The target is methylated-DNA--[protein]-cysteine S-methyltransferase from Pseudomonadota.

Target sequence: MKKTDQQCDVVFSTDLATIGLRFAGSKLIRVKYLDKQSAERALKTSQKAPPGKIAEAVKTKIEKYLEPGSKSKSIKVDVLLNVTPFQGEVLKQLQEIPYGETRSYGEIAKILKTSARAVGNACRNNPVPIIIPCHRVVAASGIGGYDGAKSGELLTIKRKLLMREGVSL

Starting nanobody, numbered sequentially along the chain: QVQLQESGGGLVQPGGSLRLSCIASGRTFSIDAMGWFRQVPGKERTFVSGIFSGNDDTYYVNSVKGRFTISRDRAKNTVYLQMNSLKPEDTAVYYCAALISDLRGMYWGQGTQVTVSS

All structures and binding effects described here are computed predictions, and none has been measured.

## Candidate 1: L103T and R104M

In the binder's CDR3, Leu103 grazes the target's Leu169, while Arg104 forms a salt bridge with its Glu107 and rests on Val138. Can the L103T/R104M variant out-bind the starting design in the prediction?

Result: No, it roughly ties, so the starting design remains the template. Thr103 still grazes Leu169, and Met104 lies against the target's Val138, Gly142 and Ile143. The added nonpolar contact may offset the lost salt bridge.

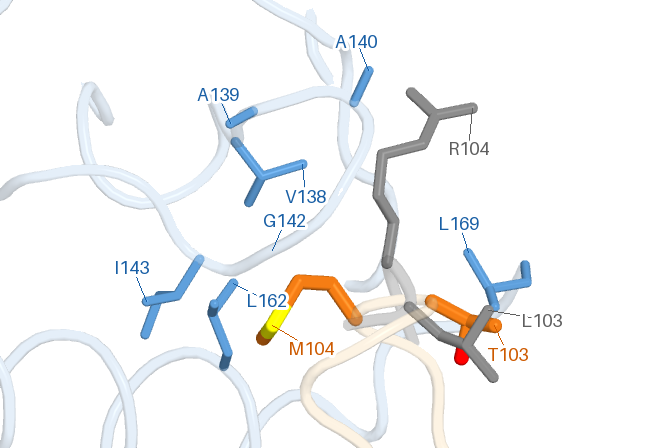
R104M and L103T near the target's Val138, Gly142, Ile143 and Leu169, with old side chains gray, new ones orange and target residues blue. Throughout, dashed lines are the polar contacts of just the one model drawn; a bond that most other predictions lack is treated as absent in the text.

## Candidate 2: F29S and M106L

The binder's Phe29 (CDR1) has no lasting target contact. Its Met106 (CDR3) sits against the target's Met163, Gly166 and Val167, sharing a backbone hydrogen bond with Val167. How does predicted affinity respond to F29S with M106L?

Result: It falls sharply, and no reliable complex emerges. Branched leucine may fit worse than flexible methionine, or losing Phe29 may unsettle CDR1.

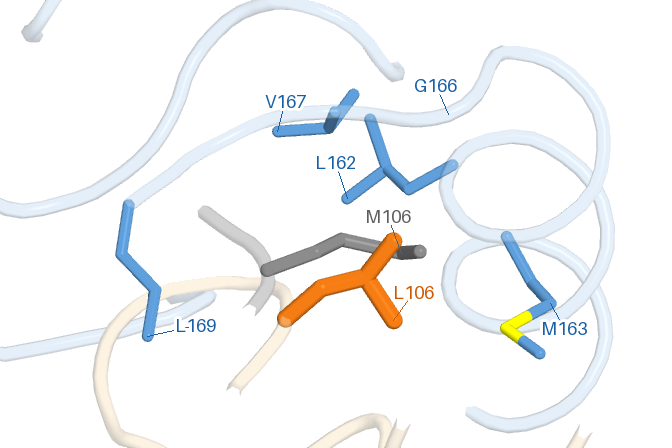
M106L beside the target's Met163, Gly166 and Val167.

## Candidate 3: D32L

The binder's Asp32 (CDR1) leans on the target's Arg159 and forms a salt bridge with it. Is D32L predicted to harm or help the complex?

Result: It is very harmful. Leu32 meets the target's Ile143 instead, while the binder's Ala33, Leu99 and Arg104 lose contact with Met163, Arg159 and Val138, respectively. In this template, the salt bridge probably helps hold the surrounding loops against the target.

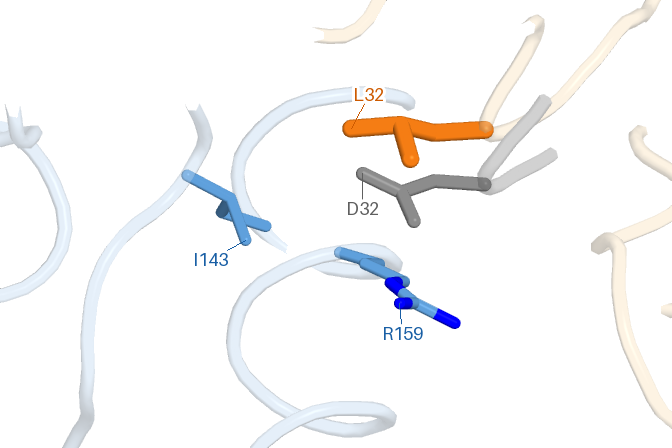
D32L with the target's Ile143 and Arg159.

## Candidate 4: F52Y and G105R

The binder's Phe52 (CDR2) covers the target's helical Thr156, Arg159, Lys160 and Met163. Its Gly105 (CDR3) skims the target's Val167, Ser168 and Leu169. Do F52Y and G105R leave predicted affinity intact?

Result: No, it drops steeply, and the binder's placement becomes uncertain. Both changes add bulk, so either could crowd the interface.

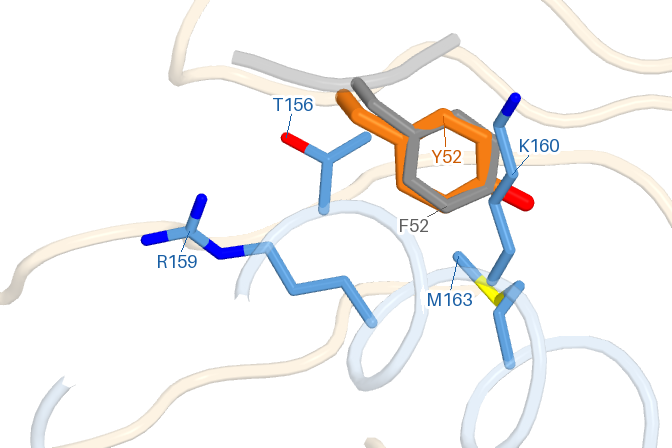
F52Y against the target's Thr156, Arg159, Lys160 and Met163.

## Candidate 5: D102T and R104I

In CDR3, the binder's Asp102 brushes the target's Ser141, and its Arg104 engages the target's Glu107 and Val138. Does predicted binding rise after D102T and R104I?

Result: No, it falls. Thr102 brushes the target's Ser141 and Gly142, and Ile104 contacts Val138, Ala140 and Gly142. The salt bridge goes, as does contact between the binder's Tyr59 and the target's Arg164. Candidate 1 gives up that bridge and ties, so isoleucine's branched shape or the loss of Asp102 may matter more.

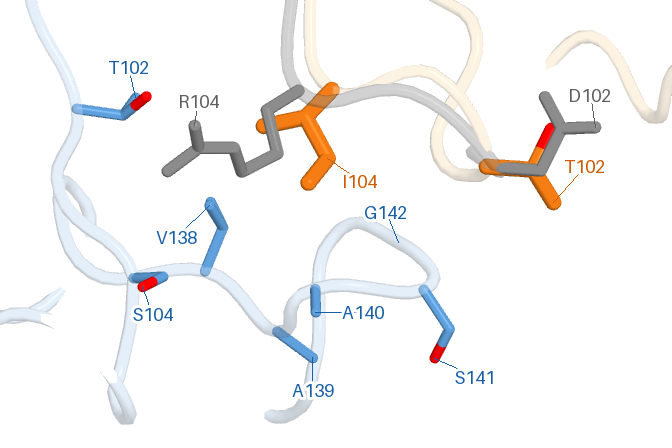
R104I and D102T near the target's Val138, Ala140, Ser141 and Gly142.

## Candidate 6: D32K and A97P

The binder's Asp32 pairs with the target's Arg159, and its Ala97, at the base of CDR3, only just reaches the target's Met163. Can the D32K/A97P variant beat the template in predicted binding?

Result: No, it falls far short, with no dependable bound structure. Lysine could repel Arg159, and proline could distort the strand entering CDR3. Their effects cannot be separated.

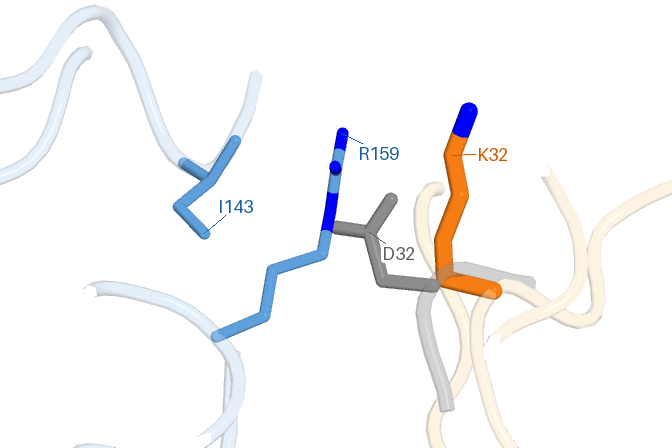
D32K near the target's Ile143 and Arg159.

## Candidate 7: S101D

The binder's Ser101 (CDR3) lightly touches the target's loop at Ser141, Gly142 and Ile143. What happens to predicted affinity with S101D?

Result: It rises, and this candidate becomes the template. Asp101 forms a salt bridge with the target's Arg159, rests on Ile143 and shares a backbone hydrogen bond with it. The binder's Arg104 leaves the target's Glu107 and gains contact with Ala140 and Gly142, while its Met106 loses the hydrogen bond to Val167. Tying CDR3 to both the target's loop and its positively charged helix probably outweighs these losses.

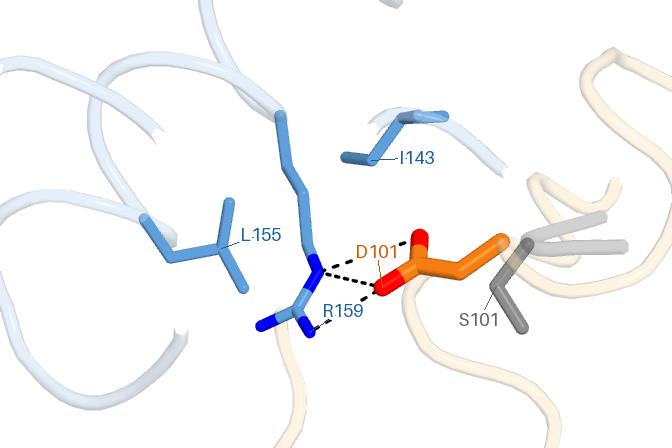
S101D with the target's Ile143, Leu155 and Arg159.

## Candidate 8: L99F and R104M

The binder's Leu99 (CDR3) lies against the target's Arg159. Its Arg104 now contacts the target's Val138, Ala140 and Gly142 and hydrogen-bonds to the Ala139 backbone. Is L99F with R104M harmful or helpful to the modelled complex?

Result: Very harmful, leaving no trustworthy pose. R104M is tolerated in candidate 1, which suggests that the phenylalanine ring is too bulky, although Arg104 may matter more in this template.

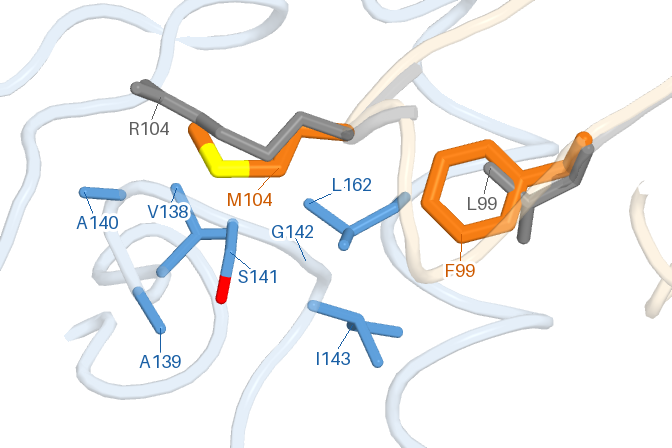
R104M and L99F near the target's Val138, Ala140, Gly142 and Leu162.

## Candidate 9: A33I

The binder's Ala33 (CDR1) sits against the target's Met163. Does A33I preserve predicted affinity?

Result: No, it drops sharply, and the binder finds no convincing position. Alanine's methyl group probably fills the available space, leaving too little for isoleucine.

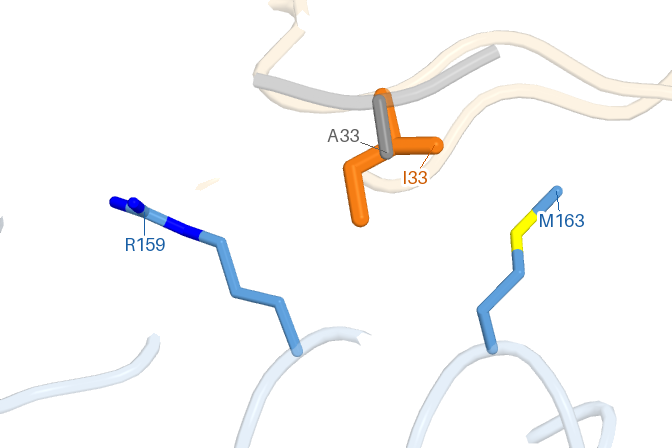
A33I beside the target's Arg159 and Met163.

## Candidate 10: M34T and D101W

The binder's Met34 (CDR1) grazes the target's Met163, and its Asp101 bonds to the target's Ile143 and Arg159. Does binding rise in the prediction after M34T and D101W?

Result: No, it falls a long way. Thr34 still grazes Met163. Trp101 keeps contact with Ile143 but loses the hydrogen bond and salt bridge. The binder's Asp32 and Ala33 also detach from Arg159 and Met163, while its Thr46 meets the target's Lys71. A bulky, uncharged ring may displace the binder, though M34T could contribute.

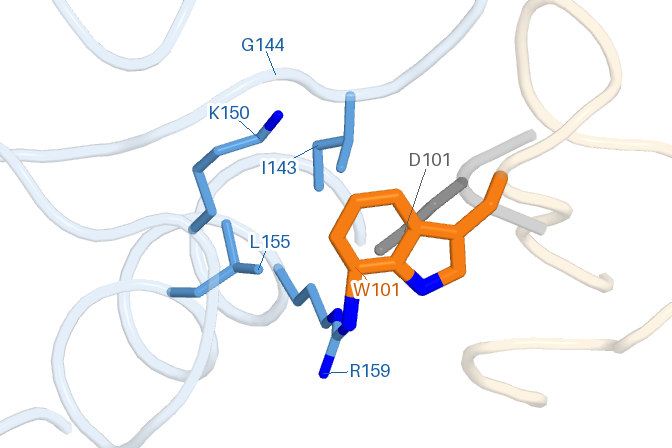
D101W near the target's Ile143, Gly144, Leu155 and Arg159.

## Candidate 11: L99E

The binder's Leu99 rests on the target's Arg159. Is the L99E variant expected to out-bind the template?

Result: No, it falls far short and yields no reliable complex. Although glutamate could pair with arginine, the target's nearby Leu162, Met163 and Val167 are hydrophobic, so burying a charge here is probably costly.

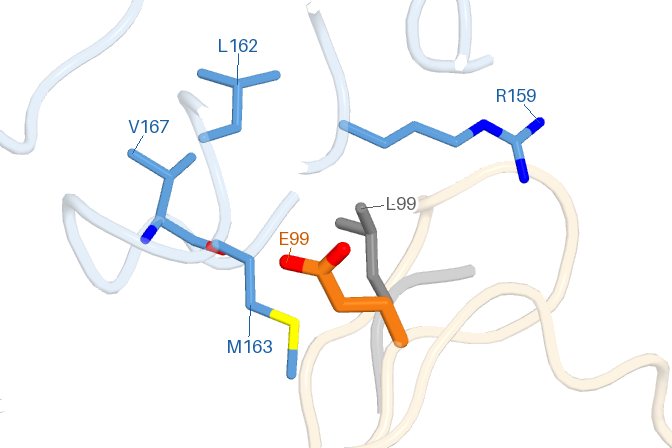
L99E among the target's Arg159, Leu162, Met163 and Val167.

## Candidate 12: L99G and R104K

The binder's Leu99 contacts the target's Arg159, while its Arg104 runs along the target's loop from Val138 to Gly142. How does predicted affinity shift with L99G and R104K?

Result: It falls steeply, with no clear binding position. Glycine may leave a cavity and loosen CDR3, while lysine keeps arginine's charge but may miss its hydrogen bond to the target's Ala139.

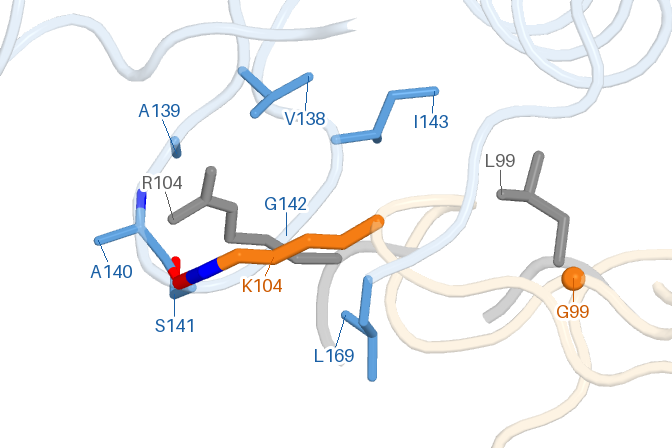
R104K and L99G near the target's Val138, Ala139, Ala140 and Gly142.

## Candidate 13: F52L

The binder's Phe52 spans the target's Thr156, Arg159, Lys160 and Met163. Is F52L predicted to harm or help the complex?

Result: It is very harmful, and the pose can no longer be trusted. Leucine is smaller, and in this template the neighboring residues apparently cannot make up for the ring's coverage of the helix.

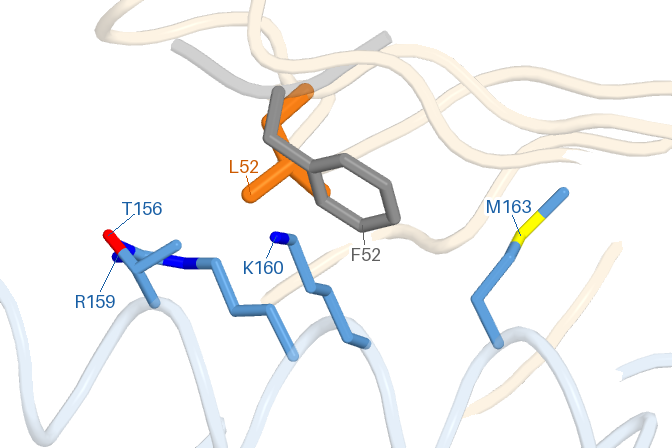
F52L facing the target's Thr156, Arg159, Lys160 and Met163.

## Candidate 14: G105N

The binder's Gly105 now just brushes the target's Leu169. Does G105N leave expected affinity intact?

Result: No, it drops sharply, without a dependable bound structure. So light a contact does not explain this. CDR3 may need glycine's small size or backbone freedom, which would also fit candidate 4.

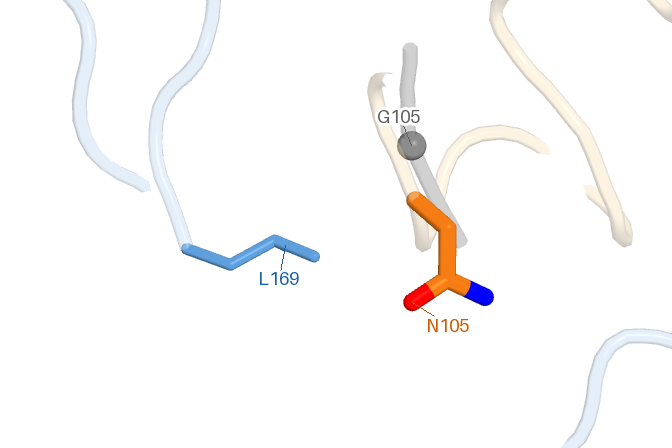
G105N near the target's Leu169.

## Candidate 15: Y59M

The binder's Tyr59 (CDR2) contacts the target's Asp15, Pro68, Lys160 and Arg164. Does predicted binding rise after Y59M?

Result: Yes, it rises, and Y59M joins S101D in the template. Met59 keeps Asp15, Pro68 and Lys160, and reaches the target's Leu16 in place of Arg164. The binder's Asp57 also settles against Lys160. A flexible, nonpolar chain may follow this uneven surface better than a rigid ring.

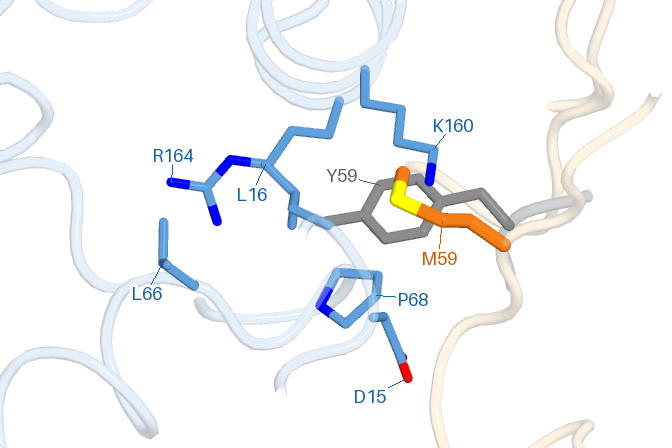
Y59M among the target's Asp15, Leu16, Pro68, Lys160 and Arg164.

## Candidate 16: D32L and F52L

The binder's Asp32 forms a salt bridge with the target's Arg159, and its Phe52 covers the target's Thr156, Arg159, Lys160 and Met163. Can the D32L/F52L variant out-bind the template in the prediction?

Result: Yes, it can, and both changes are kept. Leu32 lies against the target's Ile143 and Arg159, while Leu52 retains all of the ring's partners except Met163. The binder's Met59 takes up Met163 and lets go of Leu16, its Leu99 reaches Leu162, and its Asn55 hydrogen-bonds to Thr156.

Each change alone does far worse in an earlier template. Asp101, absent from candidate 3, may now make Asp32's charge dispensable, and Met59, absent from candidate 13, may cover for the lost ring. The leucines could also depend on each other.

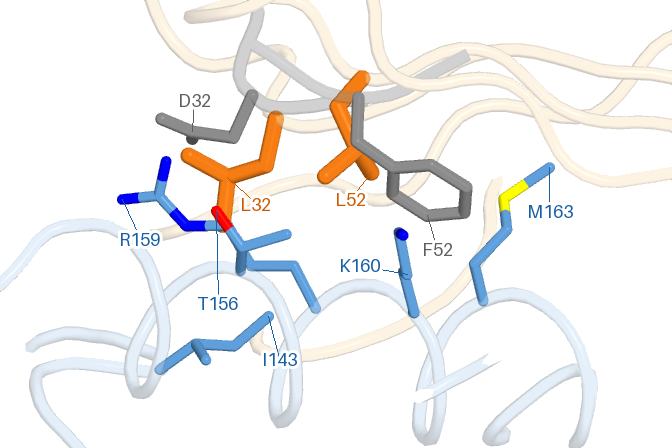
F52L and D32L with the target's Ile143, Thr156, Arg159, Lys160 and Met163.

## What this target wants

The best design overall carries D32L, F52L, Y59M and S101D. Its interface is modelled with confidence, and it is predicted to bind far better than the starting nanobody.

Final sequence: QVQLQESGGGLVQPGGSLRLSCIASGRTFSILAMGWFRQVPGKERTFVSGILSGNDDTMYVNSVKGRFTISRDRAKNTVYLQMNSLKPEDTAVYYCAALIDDLRGMYWGQGTQVTVSS

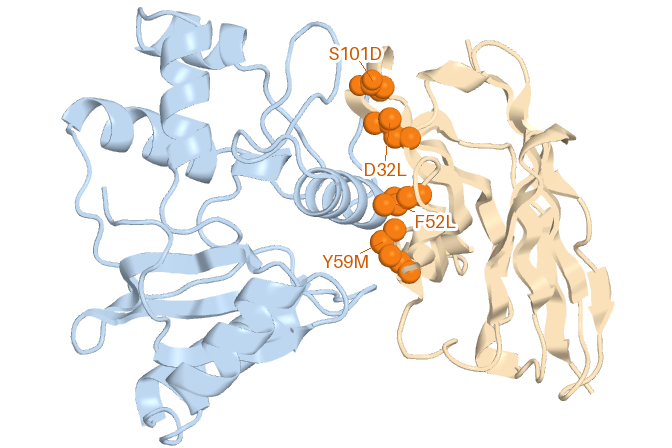
The final complex, with the target pale blue, the binder pale orange and the side chains that differ from the start as orange spheres.

The predictions favor close nonpolar coverage of the target's helix from Thr156 to Arg164. The binder supplies it with small Ala33, flexible Met59 and Met106, and leucines at 32, 52 and 99. Its framework Phe37, Phe47 and Val61 extend the patch to the target's Gly166 and Pro68.

Polar contacts surround this patch. The binder's Glu44 and Asp57 pair with the target's Lys73 and Lys160, and its Asn55 bonds to Thr156. In CDR3, Arg104 lies along the target's Val138 loop, Met106 regains its backbone bond to Val167, and Asp101 hydrogen-bonds to the Ile143 backbone. Asp101's earlier salt bridge is absent from the final model, so its value may lie as much in holding the target's loop.

The predictions argue against added bulk at binder position 33, a negative charge at 99 and replacing Gly105. Less certainly, because other changes accompany them, they disfavor lysine at 32, tryptophan at 101, and phenylalanine or glycine at 99. Leucines at 32 and 52 are favored only as a pair, alongside Met59 and Asp101.